Engineer: A leucine sits on one helix of this target, the KfrA N-terminal DNA-binding domain-containing protein from Pseudomonas, with charged residues all around it. Our binder is a nanobody, numbered sequentially along its chain.

Target: MNSNIKGAGLQELYDALLRLVNNKPERVEKGTSISFRTVALEAGKDPSLIRKDREIYAPLIADIEHYAAIQKEKSAKKNGQVTELKARNAQLRNEVERIEELWKAALARELFLLDQIDEYEQRWKKHTNVVDFVPNGSSINH

Starting binder: EVQLVESGGGVVQPGGSLRLSCVASRILSDDSYMAWYRQTPGNQRDWLATITSGGRANYADSVKGRFTVSRDNAKNTVYLQMNSLRPEDTALYYCRDVDTNYWGQGTLVTVSS

A model of the two together, with the target as the first chain:
Amino acid sequence: MNSNIKGAGLQELYDALLRLVNNKPERVEKGTSISFRTVALEAGKDPSLIRKDREIYAPLIADIEHYAAIQKEKSAKKNGQVTELKARNAQLRNEVERIEELWKAALARELFLLDQIDEYEQRWKKHTNVVDFVPNGSSINH
Amino acid sequence: EVQLVESGGGVVQPGGSLRLSCVASRILSDDSYMAWYRQTPGNQRDWLATITSGGRANYADSVKGRFTVSRDNAKNTVYLQMNSLRPEDTALYYCRDVDTNYWGQGTLVTVSS
Repeated sequence: MNSNIKGAGLQELYDALLRLVNNKPERVEKGTSISFRTVALEAGKDPSLIRKDREIYAPLIADIEHYAAIQKEKSAKKNGQVTELKARNAQLRNEVERIEELWKAALARELFLLDQIDEYEQRWKKHTNVVDFVPNGSSINH
Repeated sequence: EVQLVESGGGVVQPGGSLRLSCVASRILSDDSYMAWYRQTPGNQRDWLATITSGGRANYADSVKGRFTVSRDNAKNTVYLQMNSLRPEDTALYYCRDVDTNYWGQGTLVTVSS
């Protein structure tokens, strides 16, 4: 067993950082934010492993902070897009609801008109059947 | 603020098993990662296992194959199943919300004949 494996342990942390940068994690969820804790977690280590007061981690910490800032900037741009899409989605949902209300109103008018047609048909039948019972001699000529 | 309460500790013989529970007093985030640690007197806390929000578990080499972490998000609870316990597993066991860095009070596990 190699007692001088300091570089091997640090290399595991760098490999974990690279996987997070490429969004191809093996141990954490896809899309996980890059941080000291998440790099350690991705390497399968104690989330408290990477400490700023340890000089051995100084270059790694600089790289983690660099890529975290890049990721945060990309996420902020993507969040602006998500906000716009949510607003558009809400707008479309409202428009669907309004169109459904108009459709229901049109259907109600159709049913009402069909009922009116039936009512007029029944009244017309009654007038034609009452022709001979008009005392003033007027016929349904009408 | 999340408060974490561990339970299930006790005295067990070597080779025995225990199941620890960690209940959050408030709703855990869908993105919360939870971890288990243990501590012996005079030593730093040792990391044992972490479970992601999606249920992926990672273990320290010292407990791989003996301990299993799981979670039930509907109950806001994380479990640590400890099998094949040894006297060196005697410690105060803590759960931790990794994202918020809140810790529980700990539950004592004693493995002795």

Analyst: These structures and outcomes come from a prediction model, and real binding may differ. That leucine is the target's L41, which shares its helix with R37. Target loops on either side supply R27, V28, E29 and T32, and the stretch from G44 to S48. The starting binder, our first baseline, meets them with all three CDRs and framework residues Y37 and W47.

Engineer: Could you tell me whether G to D at position 55, with R to K at position 96, tends to improve or spoil binding?

Analyst: It seems to do neither in the prediction. In CDR3, K96 keeps arginine's hydrogen bond to target S48. In CDR2, G55 only grazes target E29, and D55 finds no lasting partner. The pose shifts, trading hydrogen bonds to target T32 and E29 for packing on R37, L41 and P47. The baseline stays.

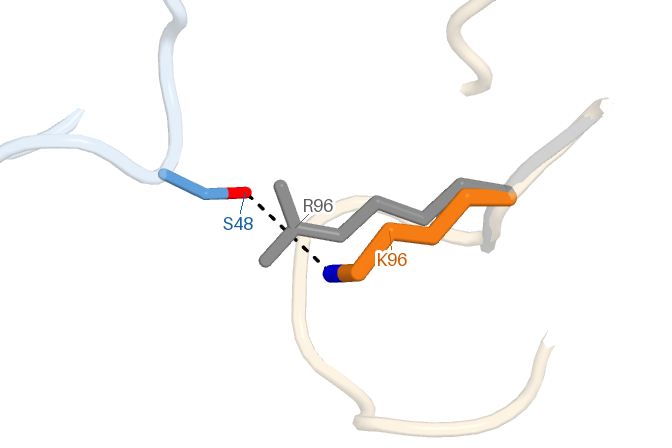
R to K at position 96 near target S48, with the old binder overlaid on the new pose, the old side chain gray, the new one orange and target residues blue. Throughout, dashed lines are the polar contacts of just the one model drawn; the text follows the consensus of the predictions, so the two can differ.

Engineer: If we swap in G to S at position 54, does the binder hold on any differently?

Analyst: Not really; the predicted hold is about the same. Serine keeps this CDR2 position's backbone hydrogen bond to target E29 and adds another through its hydroxyl, perhaps gaining little over bonding to water. We keep glycine.

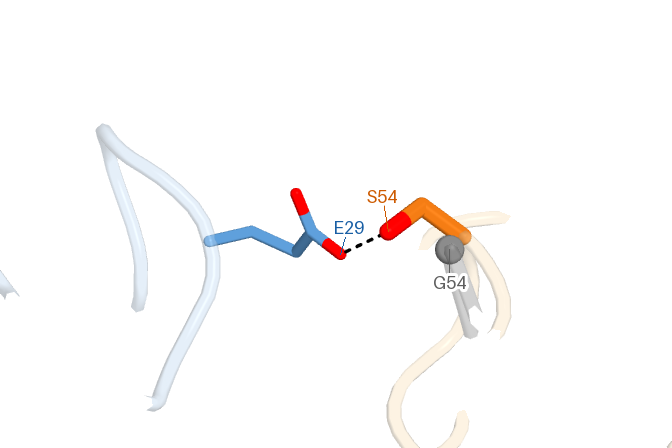
G to S at position 54, beside target E29.

Engineer: Would G to R at position 54 make the binder better?

Analyst: Probably not; it looks unchanged. Arginine rests against target E29 without forming a salt bridge, and the backbone hydrogen bond goes. Binder R96 also comes near the like charge of target R37. Glycine stays.

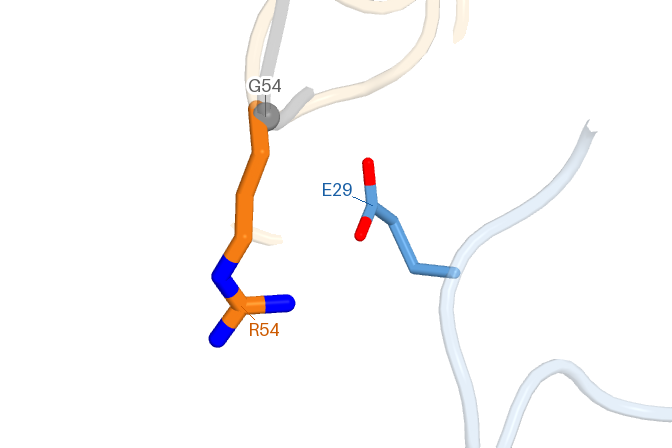
G to R at position 54, beside target E29.

Engineer: So if I introduce T to R at position 52, does binding go down?

Analyst: No, predicted binding goes up. This CDR2 threonine hydrogen-bonds to target E29, whereas the longer arginine packs on L41. Binder W47 and N58 also reach L41, while Y33 leaves it for R37, and the hydrogen bonds from Y33 and G54 go. Better cover of the leucine may explain the gain. This mutant becomes the baseline.

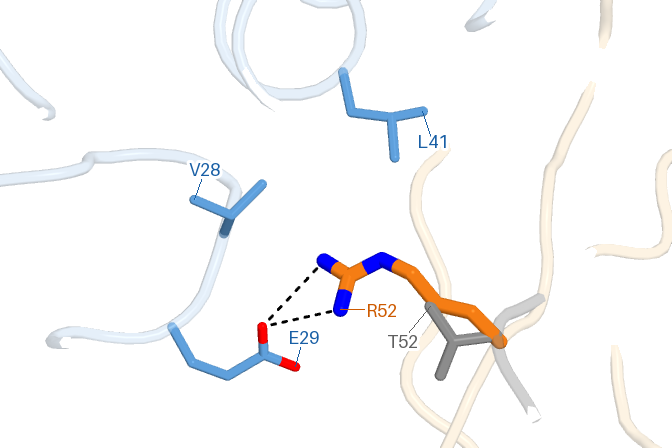
T to R at position 52 with target V28, E29 and L41, the old binder overlaid on the new pose.

Engineer: Does Y to D at position 33 reduce binding?

Analyst: Yes, the model says it does. The CDR1 tyrosine packs on target R37, and aspartate keeps that contact while adding a salt bridge. The charge pair may not repay the loss of the broad ring in this setting, so tyrosine stays.

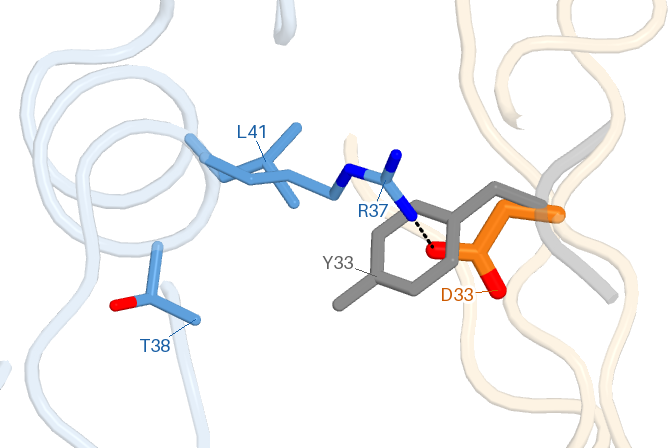
Y to D at position 33, with target R37, T38 and L41.

Engineer: How does T to N at position 50 alter recognition of the target?

Analyst: Predicted recognition worsens sharply. In CDR2, T50 packs on target L41, but with asparagine the binder has no reliable placement. A polar amide plausibly suits the leucine less than threonine's methyl group does. The baseline stands.

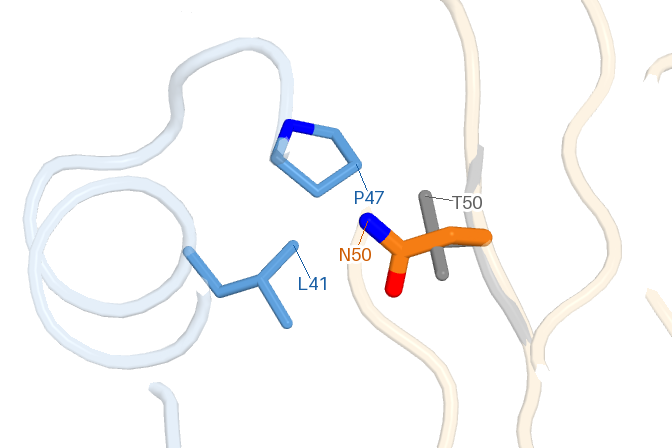
T to N at position 50, overlaid on the earlier pose near target L41 and P47.

Engineer: Does R to G at position 52 tend to improve or spoil binding?

Analyst: It tends to spoil it in the model. Glycine has no side chain to pack on target L41. Binder W47 loses that leucine too, and R56 loses target E29. Y33 returns to L41 and V98 packs on R37, apparently without compensating. We keep arginine.

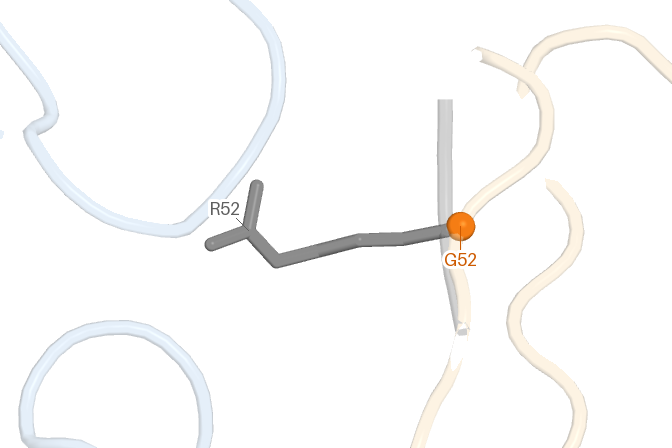
R to G at position 52, the old binder overlaid on the new pose, with no target residue near enough to draw.

Engineer: If we swap in N to V at position 58, does the hold change?

Analyst: Yes, it is predicted to hold on better. This CDR2 asparagine hydrogen-bonds to the backbone of target R27 and touches L41. Valine packs on both, probably a better match for leucine and arginine's hydrocarbon stem. Binder Y33 gains L41 and R56 gains a backbone hydrogen bond to E29, although W47 leaves L41 and framework D61 loses a salt bridge to R27. This is the new baseline.

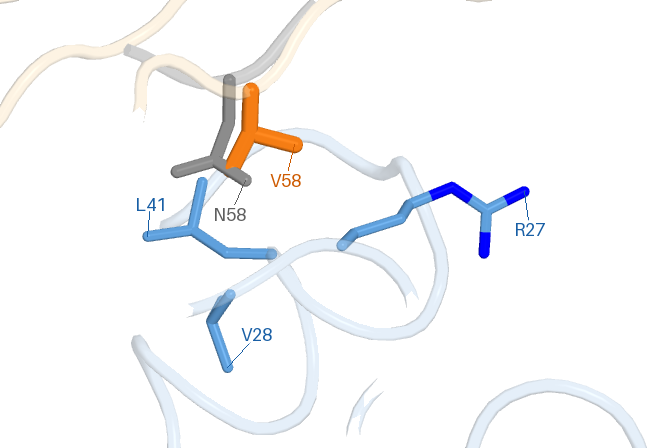
N to V at position 58, with target R27, V28 and L41.

Engineer: Would T to F at position 50 make the binder better?

Analyst: Probably not; it looks far worse. Threonine's packing on target L41 gives way to a complex the model cannot settle. Since asparagine fares badly too, the position seems to need compactness as well as a nonpolar surface. Threonine stays.

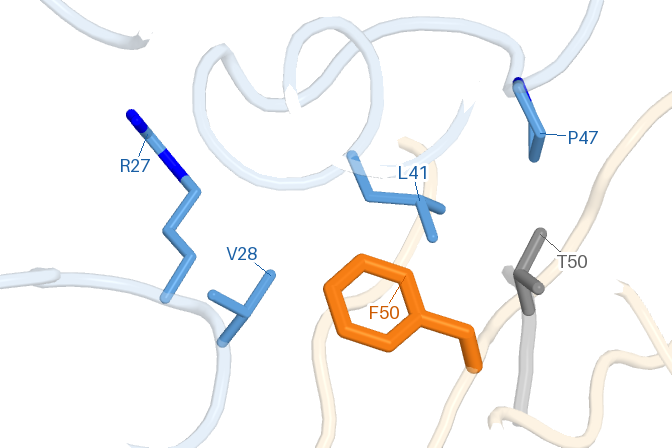
T to F at position 50, with target R27, V28, L41 and P47.

Engineer: So if I introduce R to T at position 96, does binding go down?

Analyst: Yes, predicted binding drops. In the baseline, R96 forms a salt bridge with target D46 and a hydrogen bond to S48. Threonine, short and uncharged, makes neither, and binder W47 regaining L41 does not appear to offset that. We keep arginine.

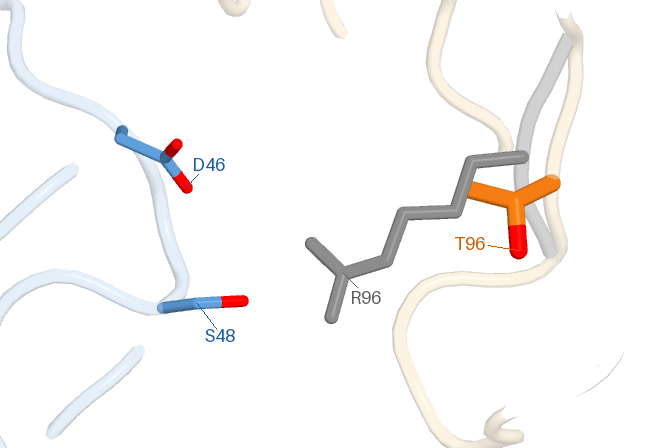
R to T at position 96, with target D46 and S48.

Engineer: Does G to N at position 54, with D to W at position 99, reduce binding?

Analyst: Yes, by a large predicted margin, and the pose becomes uncertain. G54 now only brushes target E29, while D99 in CDR3 forms a salt bridge with target R37 that tryptophan cannot make. That loss is a likely cause, but the substitutions cannot be separated. Neither is kept.

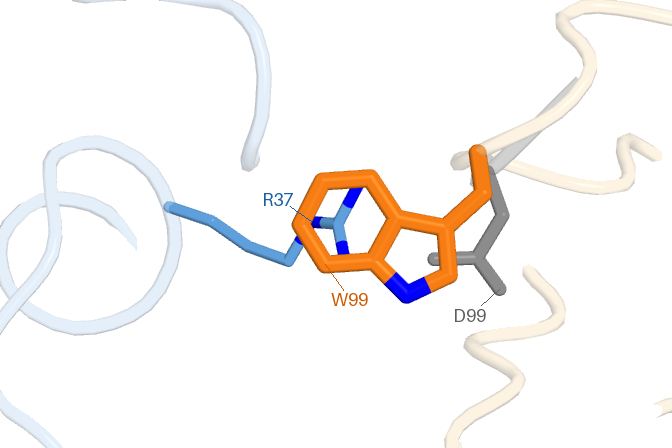
D to W at position 99, overlaid on the earlier pose near target R37.

Engineer: How does V to Y at position 58, with D to I at position 99, alter recognition?

Analyst: It worsens greatly in the model, leaving no dependable arrangement. Tyrosine may crowd the spot where valine meets target R27 and L41, and isoleucine cannot pair with the charge of R37. Either could be responsible. The baseline stays.

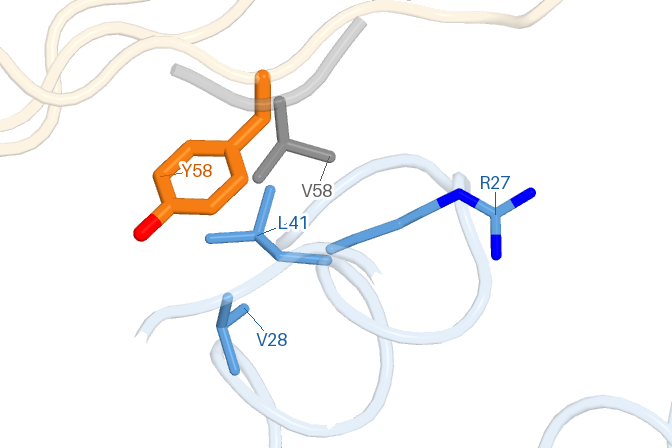
V to Y at position 58, with target R27, V28 and L41.

Engineer: Does Y to Q at position 33, with D to Q at position 99, tend to improve or spoil binding?

Analyst: It is expected to spoil it badly, with no convincing docking. The mutant gives up both a ring on target R37 and L41 and an acid paired with R37. Every mutant lacking D99 so far fares badly, though each carries another substitution. We keep the baseline.

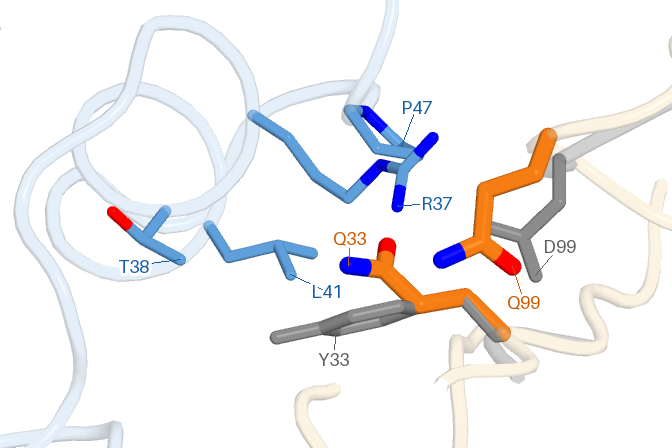
Y to Q at position 33 and D to Q at position 99, overlaid on the earlier pose near target R37, T38, L41 and P47.

Engineer: If we swap in Y to N at position 33, does the binder hold on differently?

Analyst: Yes, it loses much of its predicted hold. Tyrosine lies against target R37 and L41, but the small, neutral asparagine hardly reaches R37. Binder R56 loses its backbone hydrogen bond to target E29, while D61 regains R27. Tyrosine stays.

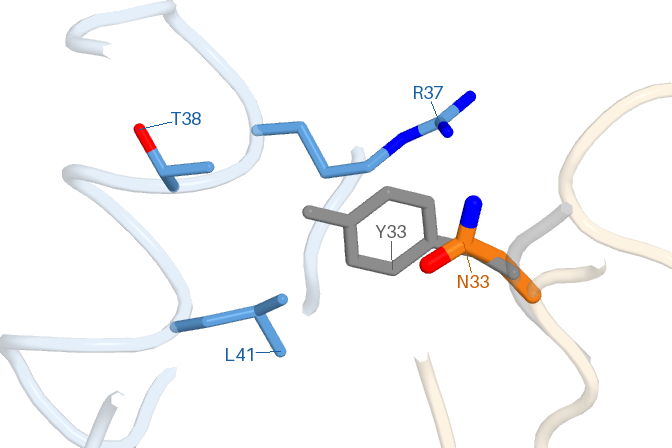
Y to N at position 33, with target R37, T38 and L41.

Engineer: Would R to Y at position 96, with V to T at position 98, make the binder better?

Analyst: Probably not; it looks much worse. Y96 loses arginine's links to target D46 and S48. Also in CDR3, T98 trades valine's packing on target P47 for a hydrogen bond to R37, and binder W47 picks up L41. Both losses could contribute, and neither substitution is kept.

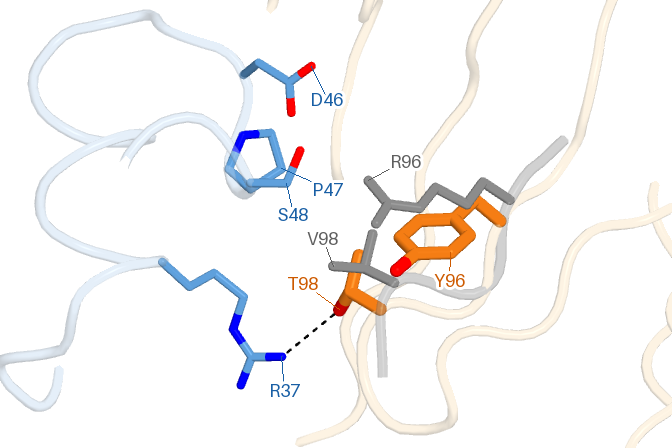
R to Y at position 96 and V to T at position 98, with target R37, D46, P47 and S48.

Engineer: So if I introduce Y to H at position 33, does binding go down?

Analyst: Yes, it drops steeply in the prediction. Histidine packs on target R37 and hydrogen-bonds to it, but misses L41. The smaller ring seems to offer neither tyrosine's coverage nor a charge opposite to arginine's. The baseline stands.

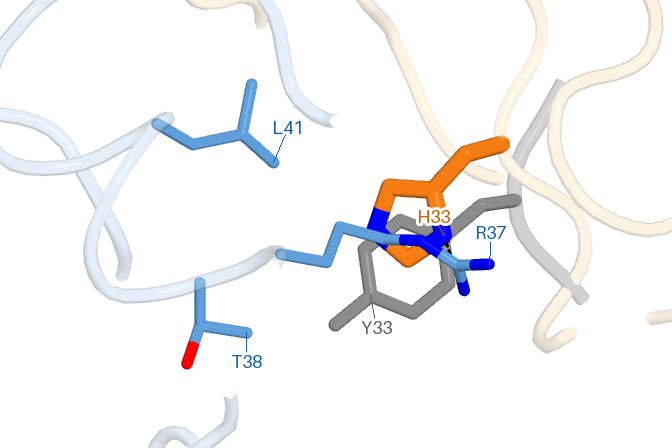
Y to H at position 33, with target R37, T38 and L41.

Engineer: Does R to Y at position 52, with G to T at position 54, reduce binding?

Analyst: Yes, computed binding falls a long way. In this baseline, R52 forms a salt bridge with target E29, and tyrosine packs on L41 instead. T54 loses glycine's faint touch on E29, and binder R56 loses its backbone hydrogen bond there, though D61 regains R27. The weakened grip on E29 may explain it, with the blame undivided. Neither is kept.

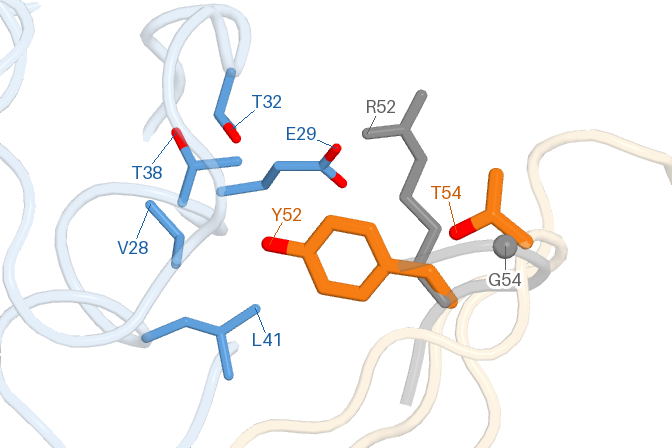
R to Y at position 52 and G to T at position 54, with target V28, E29, T32, T38 and L41.

Engineer: How does Y to D at position 33, with V to L at position 98, alter recognition?

Analyst: Predicted recognition improves. D33 exchanges tyrosine's packing for a salt bridge with target R37. L98 keeps valine's contact with target P47 and adds packing and a backbone hydrogen bond to R37. Binder W47 regains L41, while R56 loses its backbone bond to E29. Aspartate alone is unfavorable on an earlier baseline, so L98 may replace the lost packing, but V58 is also new since then. Both substitutions are kept.

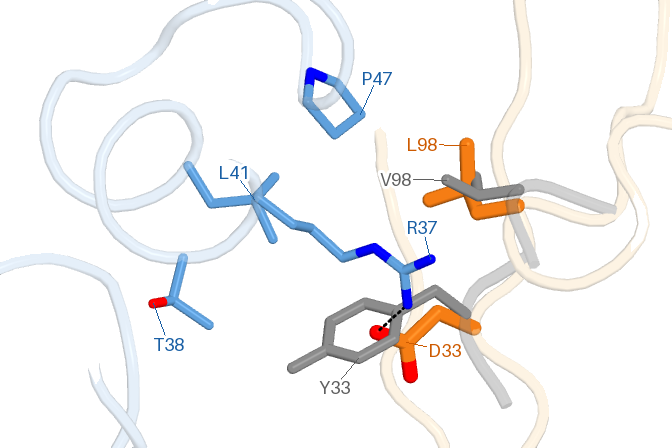
Y to D at position 33 and V to L at position 98, with target R37, T38, L41 and P47.

Engineer: Which design comes out best overall?

Analyst: That mutant, carrying D33, R52, V58 and L98. It is predicted to be far better than the start, with moderate confidence in its interface.

Final binder: EVQLVESGGGVVQPGGSLRLSCVASRILSDDSDMAWYRQTPGNQRDWLATIRSGGRAVYADSVKGRFTVSRDNAKNTVYLQMNSLRPEDTALYYCRDLDTNYWGQGTLVTVSS

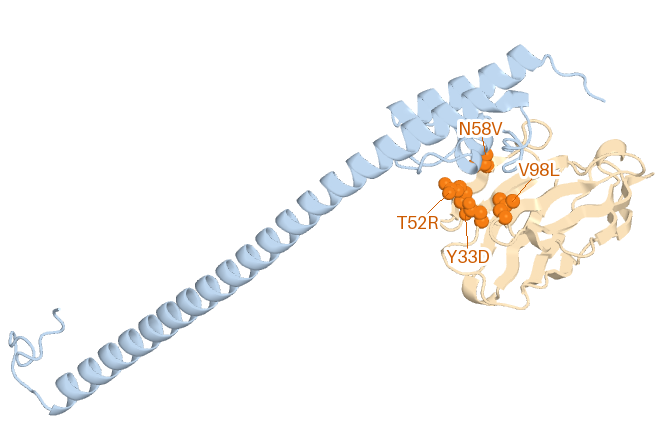
The final complex, with the target pale blue, the binder pale orange and side chains that differ from the start as orange spheres.

Engineer: What does this target want from a binder?

Analyst: The predictions favor nonpolar packing on target L41, from binder W47, a compact T50 and V58, surrounded by matched charges. Target R37 takes acids at binder positions 33 and 99, with L98 packing on it and on P47. Target E29 pairs with binder R52, and target R27 with D61. Binder Y37 meets target D46, and a long basic side chain at 96 reaches S48.

They disfavor an amide or bulky ring at 50, glycine at 52, threonine at 96, and asparagine or histidine at 33. Removing the acid at 99 looks risky, though it is never tested alone. Aspartate at 33 is favored only alongside V58 and L98, and an added hydrogen bond, as at 54, is no assurance of a predicted gain.